# Reading an antibody interface on a pseudomurein-binding protein

The surface this antibody Fv covers combines a helical face of basic and hydrophobic residues with strands and loops rich in acidic ones. It belongs to a pseudomurein-binding protein from Methanobacteriales, possibly a single domain of it.

Target: MESLTLEQYRKMVKKVLEFKRLNGDLPDYAVVDGCRIYKKEYIDMIERVNKFFLQMGRNPESVDILPLDDVPVVEKVLIH

Starting design: VH: QVQLQESGPGLVKPSQTLSLTCSFSGFSLSARRVYVGWIRQPSGKGLEWLAYINYNDNKYYNPSLKSRLTISKDTSKNQVSLKITSVTAADTAVYFCARGVRLYLSYWGQGTLVTVSS VL: DIQMTQSTSSLSASVGDRVTITCRASQRIDFRLAWYQQKPGKAVKLLIYYASYLQSGVPSRFSGSGSGTDYTLTISSLQQEDFATYFCQQFNSNSSTFGQGTKLEIK

Backbone model:
Amino acid sequence: MESLTLEQYRKMVKKVLEFKRLNGDLPDYAVVDGCRIYKKEYIDMIERVNKFFLQMGRNPESVDILPLDDVPVVEKVLIH
Amino acid sequence: QVQLQESGPGLVKPSQTLSLTCSFSGFSLSARRVYVGWIRQPSGKGLEWLAYINYNDNKYYNPSLKSRLTISKDTSKNQVSLKITSVTAADTAVYFCARGVRLYLSYWGQGTLVTVSS
Amino acid sequence: DIQMTQSTSSLSASVGDRVTITCRASQRIDFRLAWYQQKPGKAVKLLIYYASYLQSGVPSRFSGSGSGTDYTLTISSLQQEDFATYFCQQFNSNSSTFGQGTKLEIK
Repeated sequence: MESLTLEQYRKMVKKVLEFKRLNGDLPDYAVVDGCRIYKKEYIDMIERVNKFFLQMGRNPESVDILPLDDVPVVEKVLIH
Repeated sequence: QVQLQESGPGLVKPSQTLSLTCSFSGFSLSARRVYVGWIRQPSGKGLEWLAYINYNDNKYYNPSLKSRLTISKDTSKNQVSLKITSVTAADTAVYFCARGVRLYLSYWGQGTLVTVSS
Repeated sequence: DIQMTQSTSSLSASVGDRVTITCRASQRIDFRLAWYQQKPGKAVKLLIYYASYLQSGVPSRFSGSGSGTDYTLTISSLQQEDFATYFCQQFNSNSSTFGQGTKLEIK
């Protein structure tokens, strides 16, 4: 799985937030429809979705999962 | 450190099959979301995508060339191969292999020239 | 197939100039665009991915922008080593395509 639909992305964000609520910290990974998405990956995805939203006024139809070694590290999780 | 190196025959006769091998280090073909691809450039011209193969053995071919192309991988040898059948002078180009994700290419080889000539 | 057009095939500029190179897609590609630098005898180098993200190890004078169908690569202060050909590439579809290239000549 190389990308999430917007629906799958929202499931991912929901799981990340629920984990943080229960455990006080961000998960090392989230699992969406059998796909494991590591912390650096889902943080990058959230950043790109937020940037898209600020530029376009809407969410993207799909969100690409980019590998860890090609992605800048961002510690903050942003929610939409 | 990611490195890729192309090897090919240098010279191929028209109507024969061109076989290319990409040997690489610093990553595995089974690494998540990794693609390896082939791109060519005829002298003085632009870049033309040929084929990609990913970690799941999914294969993508340039539609204009699809009937002539075969891409394959050997994960244990860290190699990706491309075959082009029925070559003509139009297939004379520098051939590159490259590694990337989501079809953009982070690391490229130096390229290997293949000339199709009698 | 998504066609990528770089309307300028060759561009001359001086060291220190601000240079922009443009690329247009035949349909919306939603930021799925990369920029590459090619110098004779050297491996092609990724500069920008996802329209605006700078690849690790690329000088900060390079930047990318754009949306929809229209994208630009900017070099804020041209250096001698920036003499090269620049290609855009869309990766919105599984059938990726490149622009024709823009050769940047430093005068």

All structures here are predicted, and every outcome is computed from them rather than measured. H: and L: mark the binder's heavy and light chains, each numbered sequentially; target residues have no prefix. Each round ranks a variant against the best design so far.

## The heavy-chain loops and the light-chain rim

Problem 1. What follows from H:R33->G in CDR-H1 and L:D30->N in CDR-L1?

Solution. Predicted affinity falls sharply. Glycine cannot replace the arginine's salt bridge to E41, hydrogen bond to the M1 backbone or packing against I65. L:D30 lies against F52, but the variant has no reliable pose to show what asparagine does.

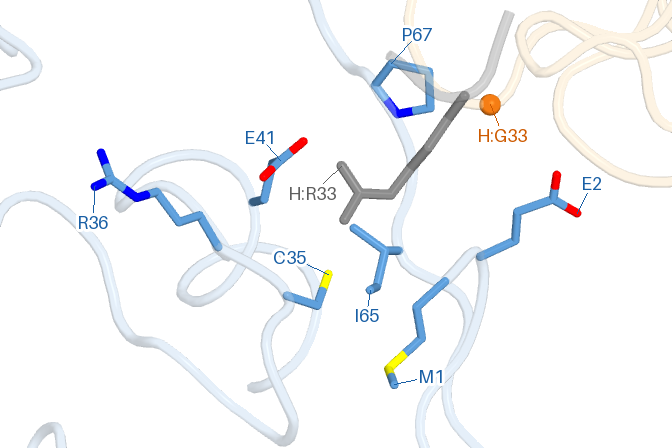
H:R33->G near M1, E41 and I65, with the old side chain gray, the new orange and target residues blue. Only one of the repeated predictions is pictured each time, with dashes for its possible hydrogen bonds; some don't hold up in repeat predictions, and the text doesn't count them.

Problem 2. How do H:N58->D in CDR-H2 and H:S106->G in CDR-H3 fare?

Solution. The ranking hardly moves, so the start is kept. Neither side chain at H:58 makes a lasting contact. Glycine loses the serine's hydrogen bond to D70, which appears dispensable.

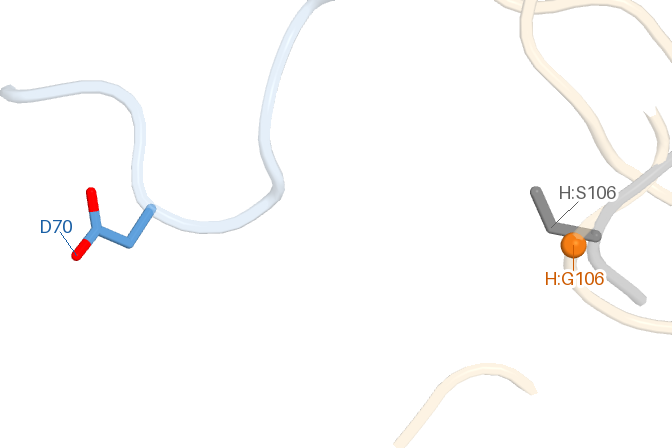
H:S106->G beside D70.

Problem 3. What about H:N54->H in CDR-H2 with L:S52->E in CDR-L2?

Solution. The pair ranks worse. H:N54 grazes E2, and L:S52 hydrogen-bonds to K51. Glutamate might be expected to suit that lysine, but the new pose is uncertain and the contacts leave the decline unexplained.

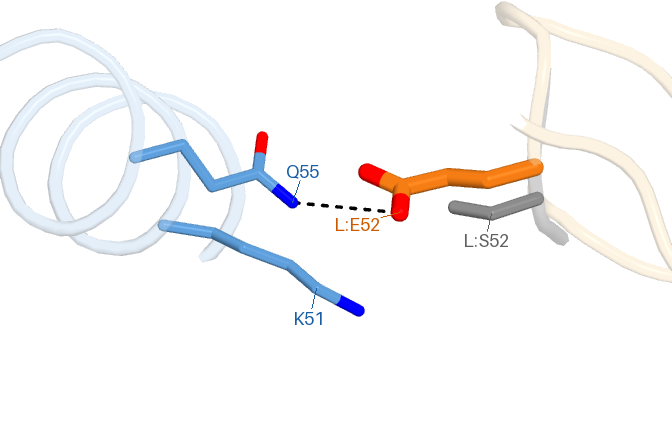
L:S52->E near K51 and Q55.

Problem 4. What happens with H:R32->K in CDR-H1 and the framework mutation L:Y49->N?

Solution. The calculation strongly disfavors them and yields no dependable pose. H:R32 pairs with E41, rests on Y38 and hydrogen-bonds to the R36 backbone, while L:Y49 bonds to the D70 backbone. Lysine offers fewer hydrogen bonds and asparagine less reach, so either could be responsible.

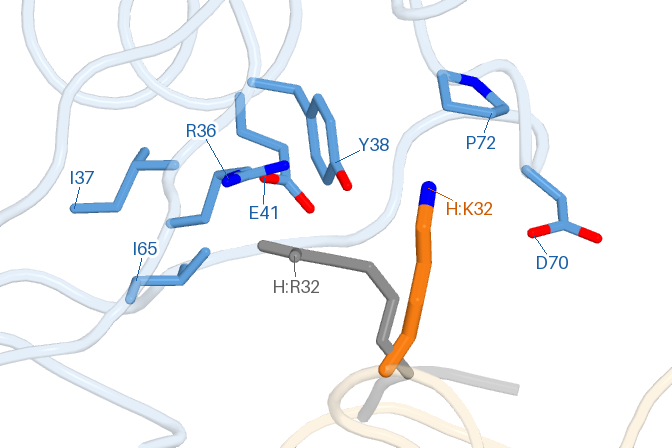
H:R32->K near R36, Y38 and E41.

Problem 5. How does H:S106->D combine with L:D30->N?

Solution. Predicted affinity decreases. Aspartate may repel D70, the serine's hydrogen-bond partner, while asparagine removes a charge beside F52. The variant cannot be placed well enough to check either effect.

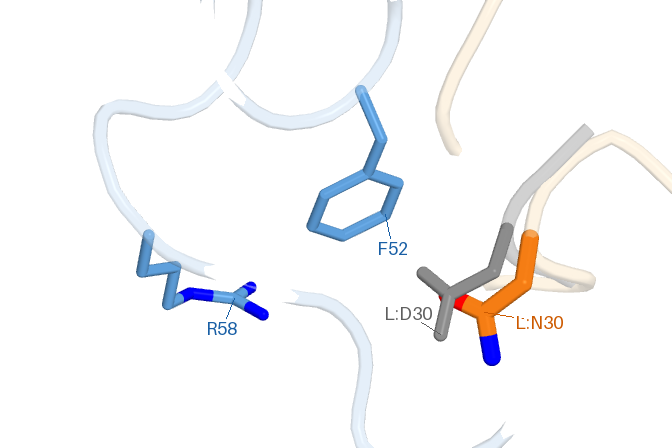
L:D30->N near F52 and R58.

Problem 6. Where do H:R33->S and L:D30->T rank?

Solution. They rank far worse, with the pose unresolved. Serine is short and neutral, so losing the E41 salt bridge is a plausible cause, though a branched threonine beside F52 may contribute.

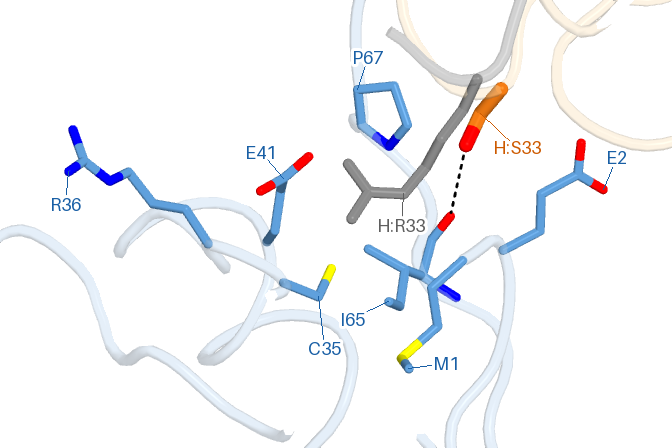
H:R33->S near M1, E41 and I65.

Problem 7. What comes of H:R32->V with H:V101->L in CDR-H3?

Solution. Predicted affinity rises, and both mutations are carried forward. H:V32 gives up the arginine's contacts with R36, Y38 and E41 and only brushes D69. H:L101 packs against P67, as valine did.

The pose also shifts. H:Y60 gains a hydrogen bond to E2, H:R33 leaves I65, H:Y35 stops packing against E2, and L:D30 nears the similarly charged E61. The new fit may explain the gain, but neither mutation can claim it alone.

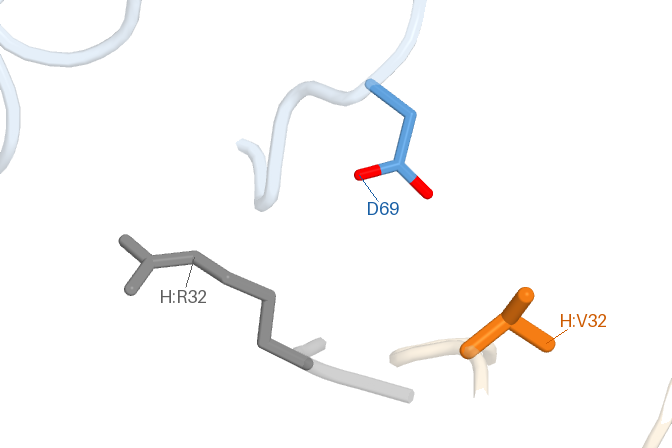
H:R32->V near D69, with the old binder laid onto the new pose.

## Around R48, D64 and the target's N-terminus

Problem 8. What do L:Y53->K in CDR-L2 and L:F91->N in CDR-L3 do?

Solution. Predicted affinity holds about level, and neither is kept. L:Y53 lies against R48 and K51. Lysine packs against R48 and L66 and bridges to D44, but brings its positive charge close to R48. Asparagine drops a faint D64 contact, and H:N54 and H:Y60 lose hydrogen bonds to E2. Gains and losses may cancel.

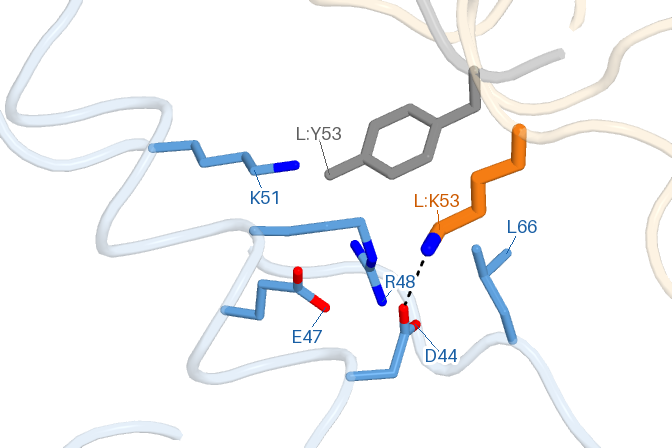
L:Y53->K among D44, R48, K51 and L66.

Problem 9. How does the design respond to H:R33->N and H:N58->R?

Solution. It is predicted to bind far worse, with no trustworthy pose. In the best design so far, H:R33 pairs with E41 and rests on P67, and H:N58 hydrogen-bonds to E2. Asparagine cannot keep that salt bridge, and arginine may be too bulky at H:58.

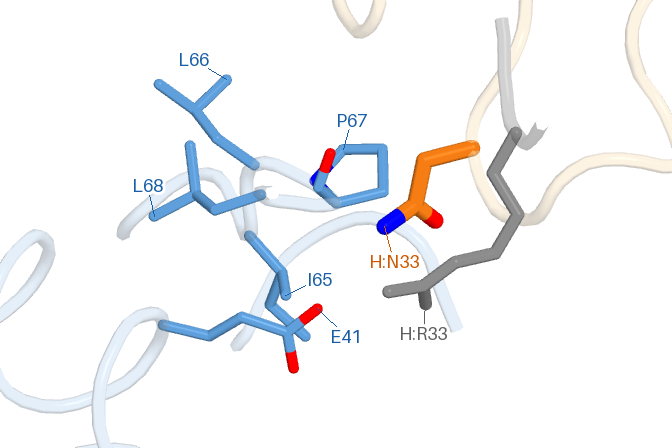
H:R33->N near E41 and P67, with the variant laid onto the earlier pose.

Problem 10. What is the effect of H:Y35->F in CDR-H1 with L:Y53->S?

Solution. This variant ranks worse. Lacking a hydroxyl, phenylalanine packs against E2 instead of hydrogen-bonding to it. Serine trades packing against R48 and K51 for a glancing touch on K51. Either loss could matter.

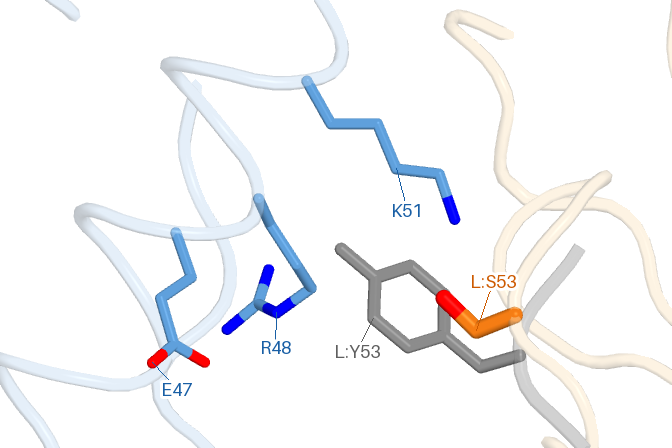
L:Y53->S near R48 and K51.

Problem 11. What if H:N58->R accompanies L:Y50->R in CDR-L2?

Solution. Predicted affinity falls steeply, and the pose is uncertain. L:Y50 packs against R48, D64 and L66 and hydrogen-bonds to D64. Arginine removes that ring and may repel R48, while the bond from H:N58 to E2 is also at risk.

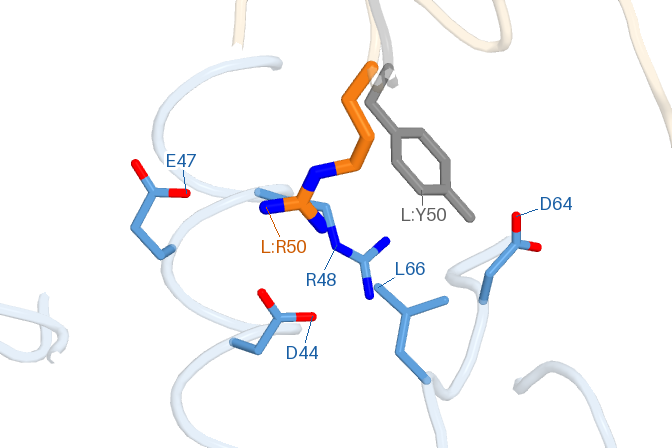
L:Y50->R near R48, D64 and L66, with the variant laid onto the earlier pose.

Problem 12. How do L:R28->D in CDR-L1 and L:Y50->V fare?

Solution. They are strongly disfavored by the calculation. Aspartate should ease the repulsion between L:R28 and R58, so suspicion falls on valine, which lacks the tyrosine's ring and its hydroxyl for D64. No reliable pose confirms this.

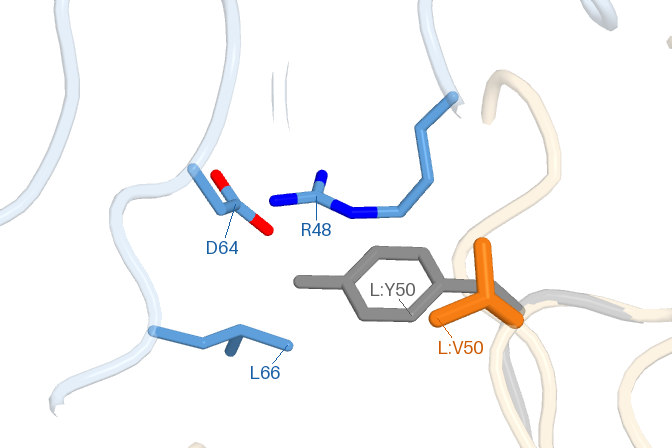
L:Y50->V near R48, D64 and L66, with the variant laid onto the earlier pose.

Problem 13. What results from H:Y55->F in CDR-H2 and L:D30->N?

Solution. Predicted affinity decreases, leaving the pose unsettled. H:Y55 only skims E2 and P67, and neutralizing L:D30 near E61 looks harmless, so the contacts offer no clear reason.

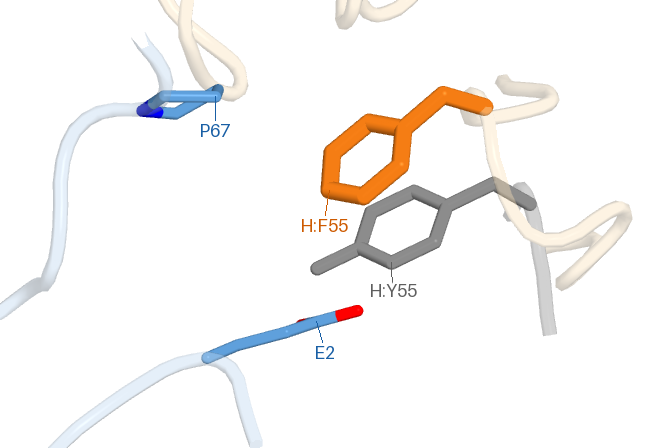
H:Y55->F near E2 and P67.

Problem 14. What happens when CDR-H1 takes both H:R33->K and H:Y35->N?

Solution. The variant ranks far worse and cannot be placed with confidence. Lysine keeps the charge but may not reproduce arginine's geometry against E41 and P67. Asparagine may fall short of E2, the tyrosine's hydrogen-bond partner.

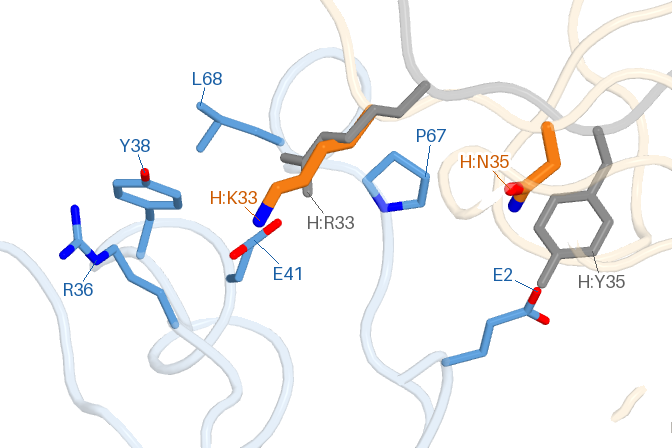
H:R33->K and H:Y35->N near E2, E41 and P67.

## CDR-H3 and the flanking loops

Problem 15. Where does H:Y35->R with H:L101->V land?

Solution. It is predicted to bind worse, with no clear pose. Arginine could in principle pair with E2 in place of the tyrosine's hydrogen bond, and valine has already packed against P67 in the start. The contacts do not settle the cause.

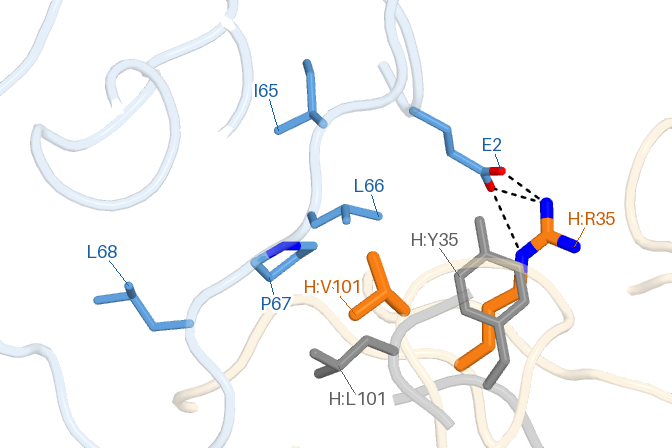
H:L101->V and H:Y35->R near E2 and P67.

Problem 16. What about H:R102->Y in CDR-H3 with L:Y53->V?

Solution. Predicted affinity increases greatly, making this the best design so far. H:Y102 gives up arginine's salt bridges to E2 and D64, but hydrogen-bonds to D64 and still packs against D64 and L66. L:V53 lets go of R48 and K51.

Elsewhere, L:D30 gains a salt bridge to R58, and H:N56 replaces H:Y35 in bonding to E2. A ring with a hydroxyl may suit the partly hydrophobic patch at D64 and L66, though neither mutation is tested alone.

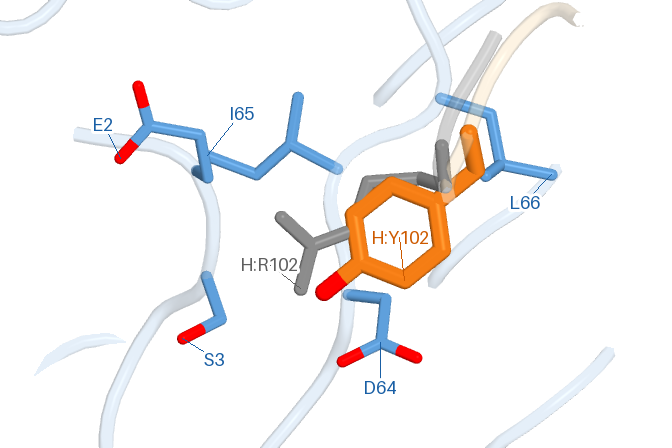
H:R102->Y near E2, D64 and L66.

Problem 17. What follows from H:Y60->R in CDR-H2 and L:R28->Q?

Solution. The pair ranks far worse and is dropped. H:R60 turns a marginal E2 contact into a salt bridge, and E2 bonds to H:Y35 again instead of H:N56. Glutamine avoids the like charge of R58 but loses a salt bridge to E61, merely grazing M56 and R58. That loss or the rearrangement around E2 may outweigh the new pairing.

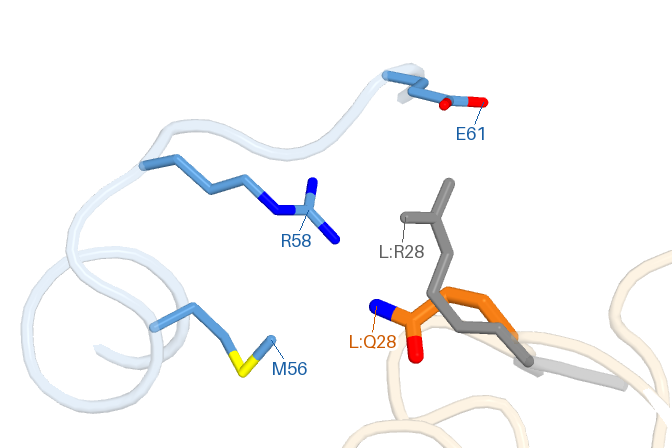
L:R28->Q near M56, R58 and E61.

## The whole interface

The overall best design carries H:R32->V, H:V101->L, H:R102->Y and L:Y53->V. It is predicted to bind far better than the start, and its interface is modelled with moderate confidence.

Final design: VH: QVQLQESGPGLVKPSQTLSLTCSFSGFSLSAVRVYVGWIRQPSGKGLEWLAYINYNDNKYYNPSLKSRLTISKDTSKNQVSLKITSVTAADTAVYFCARGLYLYLSYWGQGTLVTVSS VL: DIQMTQSTSSLSASVGDRVTITCRASQRIDFRLAWYQQKPGKAVKLLIYYASVLQSGVPSRFSGSGSGTDYTLTISSLQQEDFATYFCQQFNSNSSTFGQGTKLEIK

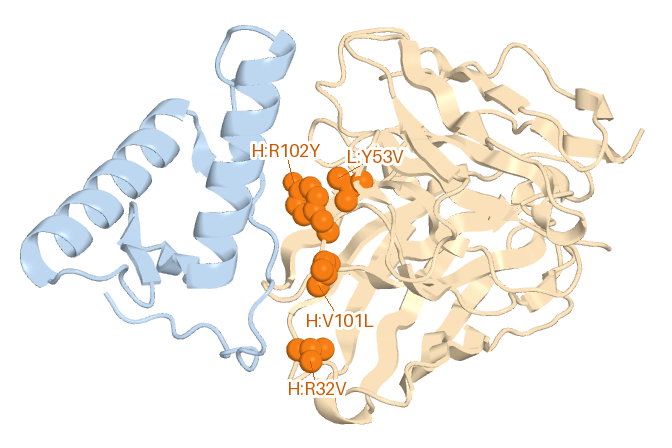
The final complex, with the target pale blue, the binder pale orange and side chains that differ from the start as orange spheres.

The predictions favor tyrosines at L:50 and H:102, each hydrogen-bonding to D64 while packing against L66, and an arginine at H:33 reaching E41 and P67. In the favored model, asparagines at H:54, H:56 and H:58 hold E2, L:F31 covers F52, Q55 and M56, and L:S52 bonds to K51. L:R28, L:D30 and L:R32 meet opposite charges at E61, R58 and D64, respectively, although L:F31 and L:R32 are never varied.

Because the mutations come in pairs, advice on single positions is an inference. The predictions argue most strongly against replacing H:R33, even with lysine, or L:Y50, and every variant altering L:D30 or H:Y35 also ranks worse. They tolerate valine at H:32 and L:53, and they appear to reward well-fitted packing and hydrogen bonds more than simply adding salt bridges.